# Substitutions in a minibinder against a RelE/ParE family toxin

The target was a type II toxin-antitoxin system RelE/ParE family toxin from Verrucomicrobiaceae.

Target sequence: MAFRFELIHHPKASIDYLDAKAYFNEIDPDLAKLFEDDFRTALRGLASGRSSTHLYTSGSTLRWVKLRRFSHKVYFDSVDDGQRLILAVVSGKRHPRTILQMLRRRHRSP

Starting binder sequence: MNKRERAILSAIFLLFVENGGNFSEEDWELLERILDKLSKESEDEDMKEVFEKFLKFLKKFRKAERKKR

In silico complex, binder last:
Amino acid sequence: MAFRFELIHHPKASIDYLDAKAYFNEIDPDLAKLFEDDFRTALRGLASGRSSTHLYTSGSTLRWVKLRRFSHKVYFDSVDDGQRLILAVVSGKRHPRTILQMLRRRHRSP
Amino acid sequence: MNKRERAILSAIFLLFVENGGNFSEEDWELLERILDKLSKESEDEDMKEVFEKFLKFLKKFRKAERKKR
């Protein structure tokens, strides 16, 4: 299948995912499988260009998609021609100021 | 951050996500060897930390998968 966007992962966004999967696995391995499935689906949607994405805040280029069954958001930016940089995978329960600081730091040092 | 090392990590990560950790023993050994080497040899301190964390996660995951079988 042809994808519209090449996905590039910030190294710390990869760690975000692994931490979340491990967290859910400690609760219930089936929950971790659902998280993984939703994450995979979100990535496919981002790669295909078919997912509805949301602007992070006015004046920013950053966008996000939410996992179907989890509060987690996958934050990304469109960089270079045809590339989407995955910056973070963050629980909706995280404080907005923490999310802002994280995104600014990672965006500056992709 | 070292651009080549980020690309390597991204490729390994995507493979793990798509495959669900269903690797042969040979592939597990290769992935662990690559991550271990990079965690020790990288001159980028941020990347070293990431390689170490990823390796630790994969080793724990691999051990857990063996016990299920």

All structures and outcomes here were computed from models of the complex, not measured.

## Trial 1: Phe16Trp

Phe16Trp came out about level with the starting design in the prediction. Phe16, in the binder's first helix, lay against target Leu18, and the larger indole did the same. Elsewhere the packing shuffled: binder Phe57, for example, traded target Lys21 for Asp19, and binder Phe13 left target Leu18. Either aromatic ring apparently served, and the starting sequence remained the working design.

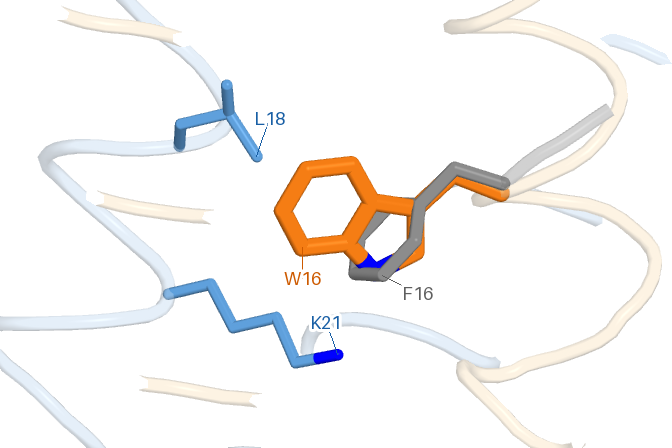
Phe16Trp is shown with the old side chain in gray, the new one in orange, and target Leu18 and Lys21 in blue. Only one of the repeated predictions is pictured each time, with dashes for its possible hydrogen bonds; the text goes by what most predictions agree on, which may be fewer bonds.

## Trial 2: Arg6Pro

Arg6Pro was predicted to bind worse and was dropped. From the first helix, Arg6 had rested against target Pro11 and Pro110 and hydrogen-bonded to the Pro110 backbone. With proline, the binder could not be placed reliably. Proline cannot make that bond and tends to disrupt a helix, so either effect may have contributed.

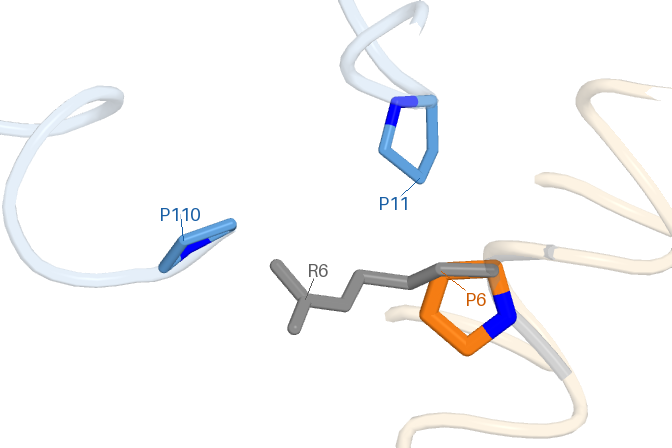
Arg6Pro is shown with target Pro11 and Pro110.

## Trial 3: Ser10Trp

The calculation neither favored nor disfavored Ser10Trp. Ser10, in the first helix, hydrogen-bonded to the backbone of His9 in a target strand. Tryptophan bonded to the backbone of target Leu7 instead and lay across both residues. Binder Arg6 and Leu9 picked up contacts with His9, while binder Met1 and Arg6 lost some packing. The gains and losses may have cancelled, and serine stayed.

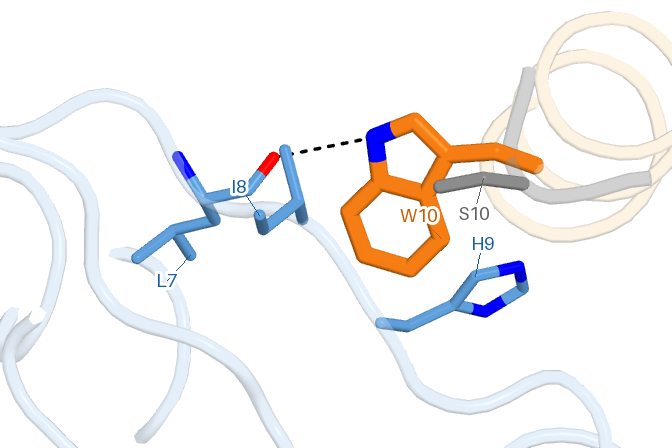
Ser10Trp appears beside target Leu7, Ile8 and His9.

## Trial 4: Phe54Met

Phe54Met, in the binder's third helix, was inferior by the score and was not kept. Both side chains touched target Leu18, and the only losses were those of binder Met1 with target His10 and Pro11. The contacts did not clearly explain the result, though a flexible methionine may fill this space less well than a rigid ring.

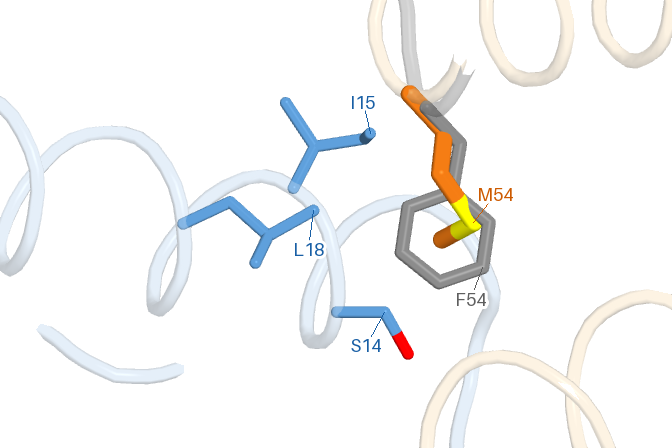
Phe54Met is drawn with target Ser14, Ile15 and Leu18.

## Trial 5: Val50Ile

With Val50Ile, predicted binding was essentially unchanged. Valine in the third helix sat against target Pro11 and Ile15, and isoleucine covered the same nonpolar pair. Its extra carbon found no new partner, and the working design retained valine.

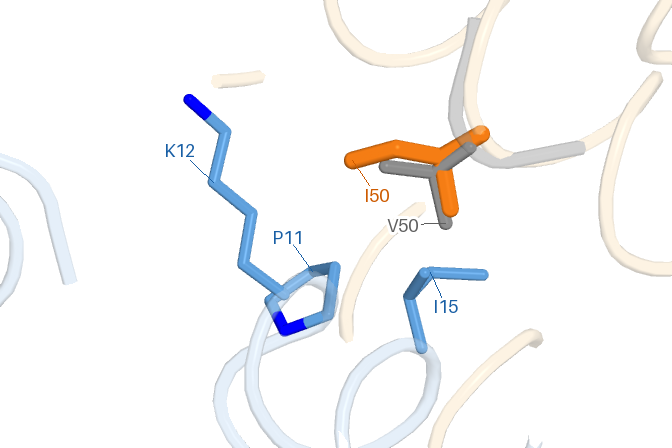
Val50Ile is shown with target Pro11, Lys12 and Ile15.

## Trial 6: Ser10Pro

Ser10Pro was strongly disfavored by the calculation and was discarded. Serine had bonded to the backbone of target His9, whereas the proline variant gave no trustworthy model of the complex. Since the much larger tryptophan had been tolerated here, bulk was an unlikely cause. More probably proline, which lacks a backbone amide hydrogen, disturbed the first helix.

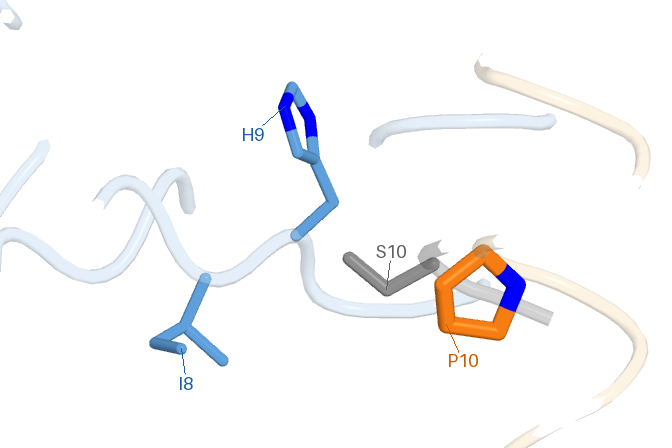
Ser10Pro appears with target Ile8 and His9.

## Trial 7: Val17Gln

Val17Gln came out far behind in the prediction, so valine stayed. In the first helix, Val17 had nestled against target Tyr17 and Phe39 while its backbone hydrogen-bonded to target Arg40. The variant's placement was too uncertain to read contacts from. A longer, polar side chain plausibly suited this aromatic patch poorly.

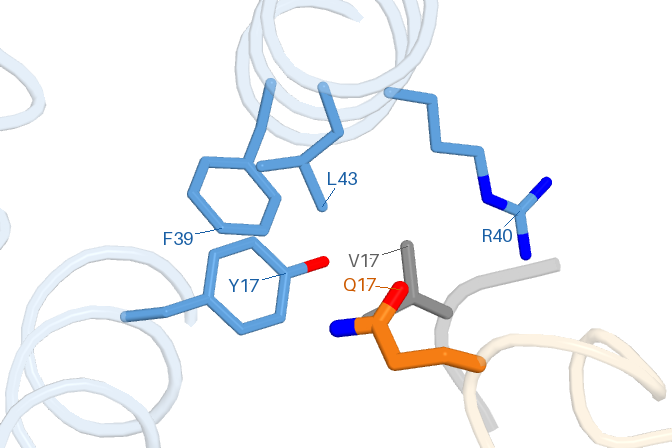
Val17Gln is drawn with target Tyr17, Phe39, Arg40 and Leu43.

## Trial 8: Phe57Lys

Phe57Lys was predicted to bind far better and became the working design. The phenylalanine, in the third helix, had leaned on target Leu18 and Lys21. Lysine kept the Leu18 contact and formed a salt bridge with target Asp19. It suits a spot where a nonpolar residue adjoins an acid, because its hydrocarbon stem can cover one while its charged tip pairs with the other.

The salt bridge was the likeliest source of the gain, although the interface also adjusted elsewhere. Binder Phe16 reached target Tyr17, binder Phe54 reached target Ser14, and binder Glu18 made a backbone hydrogen bond to target Arg40. Binder Met1 and Arg6 gave up some packing.

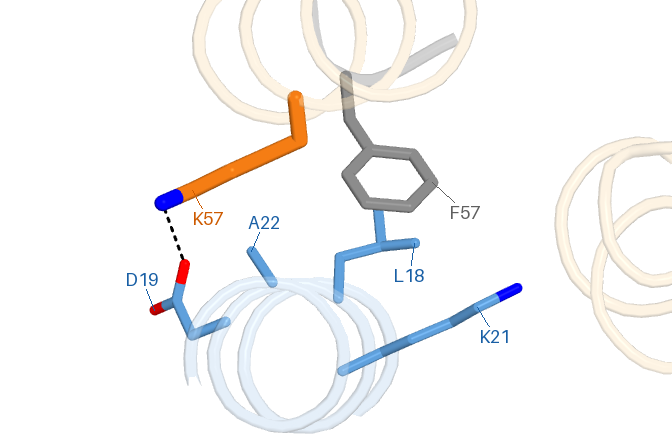
Phe57Lys is shown with target Leu18, Asp19, Lys21 and Ala22.

## Trial 9: Phe16Ala

Against the new working design, Phe16Ala was far inferior by the score and was rejected. The ring had covered target Tyr17 and Leu18, but alanine held no consistent contact, and the binder settled in a different orientation. Together with the neutral tryptophan result, this suggested that a large side chain here helped seat the first helix.

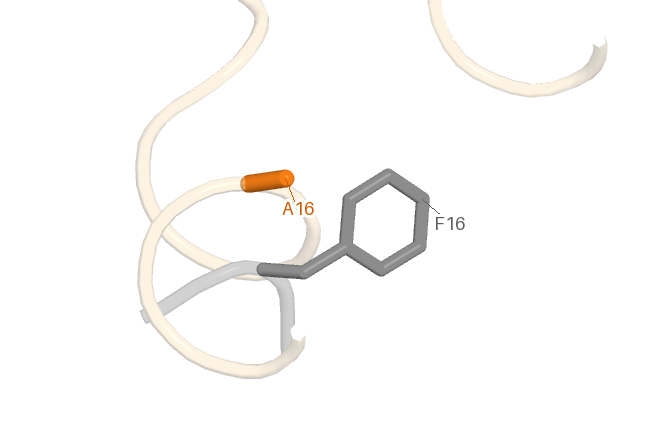
Phe16Ala is shown with the old binder laid onto the new pose and no target residue near enough to draw.

## Trial 10: Val17Phe

The calculation strongly disfavored Val17Phe, and it was not carried forward. Phenylalanine kept valine's contacts with target Tyr17 and Phe39 and the backbone bond to Arg40, and added packing against target Arg40 and Leu43. Binder Met1 gained contacts too.

The neighbors in the first helix lost out, however: binder Phe13, Leu14 and Phe16 parted from target Phe39, His9 and Tyr17, respectively. The ring was probably too large, making its own contacts at the expense of the fit along the helix.

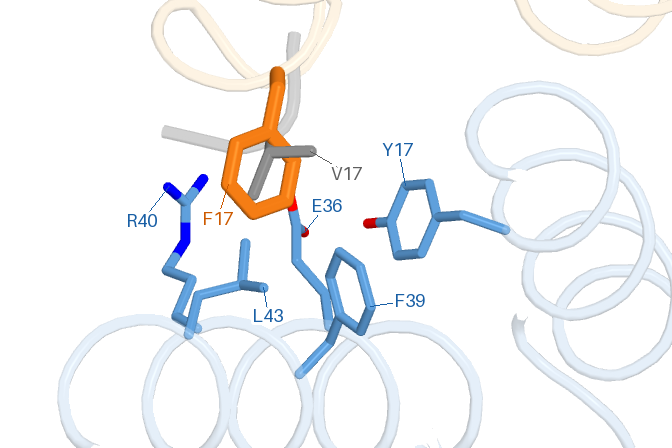
Val17Phe appears among target Tyr17, Glu36, Phe39, Arg40 and Leu43.

## Trial 11: Ser10Gln

Ser10Gln came out far ahead in the prediction and joined Phe57Lys in the working design. With Lys57 present, Ser10 had only grazed target His9. Glutamine packed against His9 and hydrogen-bonded to the backbones of both target Leu7 and His9, while binder Phe54 lost its contact with target Ser14.

Glutamine reaches farther than serine, and its amide can both donate and accept hydrogen bonds, a good match for exposed strand backbone. Serine and tryptophan had each bonded to only one of these residues in the starting background, so bridging them may explain the gain.

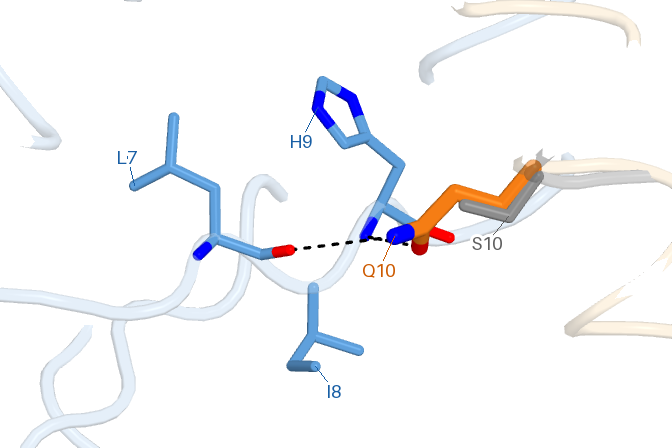
Ser10Gln is drawn with target Leu7, Ile8 and His9.

## Trial 12: Val50Ile

Val50Ile, now made alongside Gln10 and Lys57, was on a par with the working design by the score. Isoleucine kept valine's contact with target Pro11 but lost Ile15. Meanwhile binder Gly20 gained a backbone hydrogen bond to target Lys21, and binder Phe61 reached target Leu18. The rearrangement brought no evident net benefit, and valine again stayed.

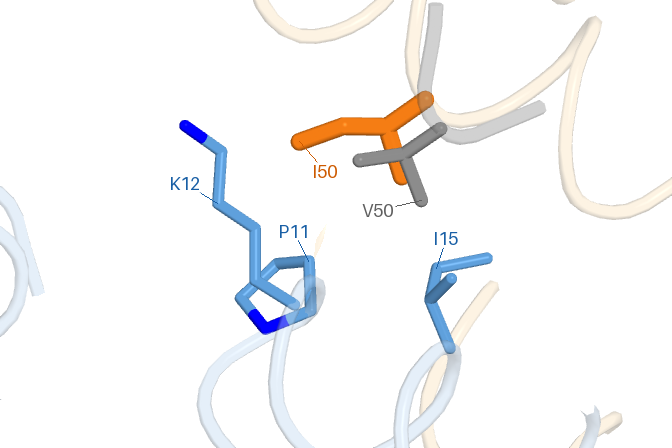
Val50Ile appears beside target Pro11, Lys12 and Ile15.

## Trial 13: Leu14Met

Leu14Met was predicted to bind about as well as the working design, which kept leucine. Leu14, in the first helix, touched target His9, and methionine preserved that contact while extending to target Leu43. The added packing may have been too modest to outweigh the cost of ordering a more flexible chain.

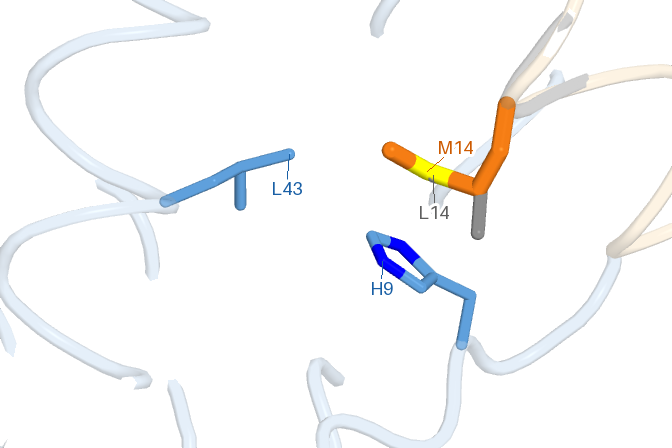
Leu14Met is shown with target His9 and Leu43.

## Trial 14: Val17Ser

Val17Ser was predicted to bind far worse and was set aside. The backbone hydrogen bond to target Arg40 survived, but the packing against target Tyr17 and Phe39 disappeared. Binder Leu14 also lost target His9 and binder Phe16 lost target Lys21, though binder Met1 regained target Pro11. With glutamine, phenylalanine and serine all faring badly, the site appeared to need a side chain that was both compact and nonpolar.

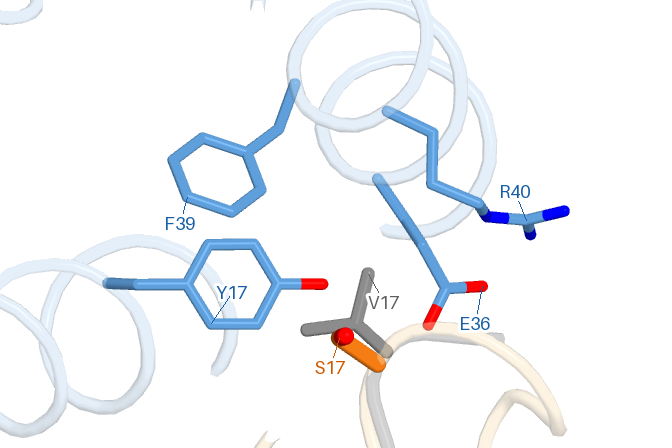
Val17Ser is drawn with target Tyr17, Glu36, Phe39 and Arg40.

## Trial 15: Lys68Glu

Lys68Glu made no appreciable difference to the prediction and was not adopted. Lys68, near the binder's C terminus in the third helix, only brushed target Pro29, as did glutamate. Neither formed a salt bridge with the target, which probably explains why reversing the charge mattered so little.

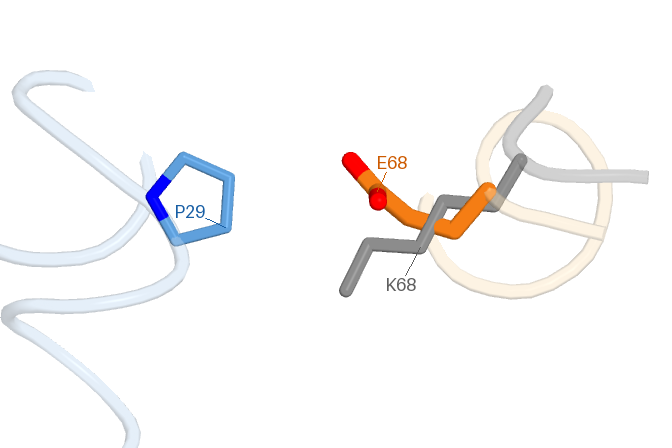
Lys68Glu is shown with target Pro29.

## Trial 16: Lys68Phe

The calculation rated Lys68Phe about equal to the working design, so lysine remained. The ring turned a glancing approach to target Pro29 into a packing contact, and binder Met1 regained target His10 and Pro11. These contacts, made from the ends of the binder, seemed to count for little.

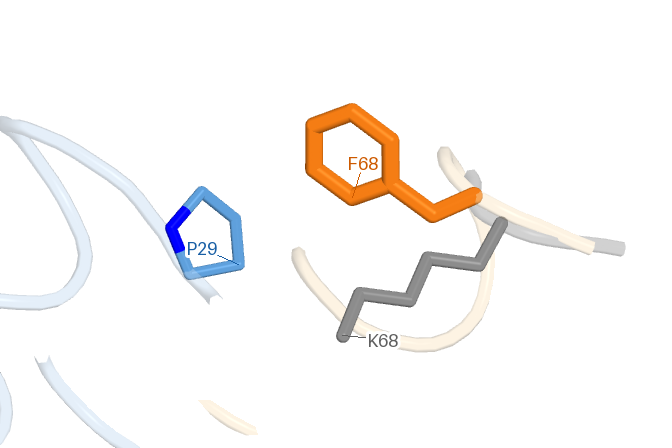
Lys68Phe appears beside target Pro29.

## Trial 17: Asp46Gln

Asp46Gln came out neither ahead nor behind in the prediction, and aspartate was retained. Asp46, in the third helix, had no persistent target contact. Glutamine just reached Ser109 in a target loop, and binder Phe61 gained packing against target Leu18. The position was apparently too peripheral for this exchange to matter.

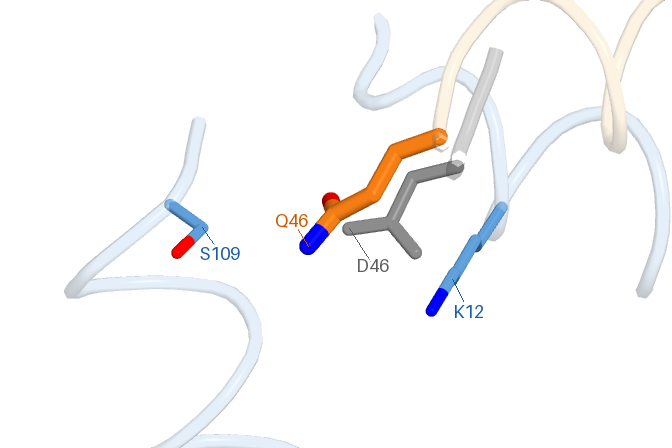
Asp46Gln is drawn with target Lys12 and Ser109.

## The final design: Ser10Gln + Phe57Lys

The best design of the run carried Ser10Gln + Phe57Lys. It was predicted to bind far better than the starting design, and its interface was modelled with confidence.

Final binder sequence: MNKRERAILQAIFLLFVENGGNFSEEDWELLERILDKLSKESEDEDMKEVFEKFLKKLKKFRKAERKKR

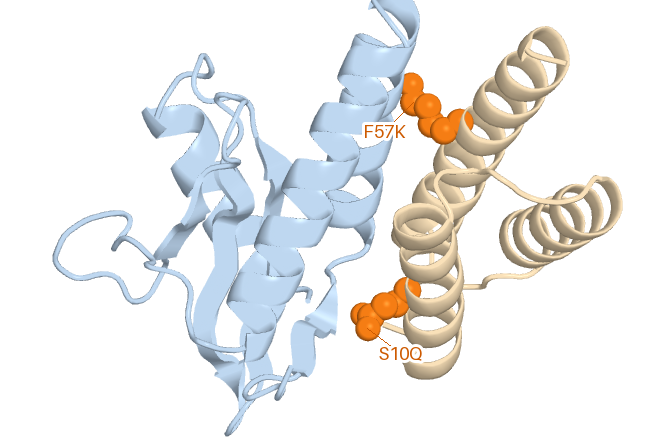
The whole final complex is shown with the target in pale blue, the binder in pale orange, and the side chains from Ser10Gln + Phe57Lys as orange spheres.

## What this target wants from a binder

The predictions favored close nonpolar packing from the binder's first and third helices, supplemented by polar side chains that reached specific partners. At binder position 10 that meant glutamine, bonding to the strand backbone at target Leu7 and His9. At position 57 it meant lysine, lying over target Leu18 and pairing with Asp19.

For the packing, the calculation preferred a compact valine at binder position 17 against target Tyr17 and Phe39, a large aromatic at 16 over target Leu18, and phenylalanine over methionine at 54. Position 50 accepted valine or isoleucine, and position 14 leucine or methionine. Binder Phe13 lay against target His9, Ser14, Tyr17 and Phe39 but was never varied, and binder Arg6, on target Pro11 and Pro110, was compared only with proline, so their needs were less certain.

The predictions argued against proline at binder positions 6 and 10, a polar or bulky residue at 17, and trimming 16 to alanine. Extra contact alone was not enough: it brought no predicted benefit at 14, 46 or 68, and at 17 it came with a large loss as neighboring residues gave up their own packing.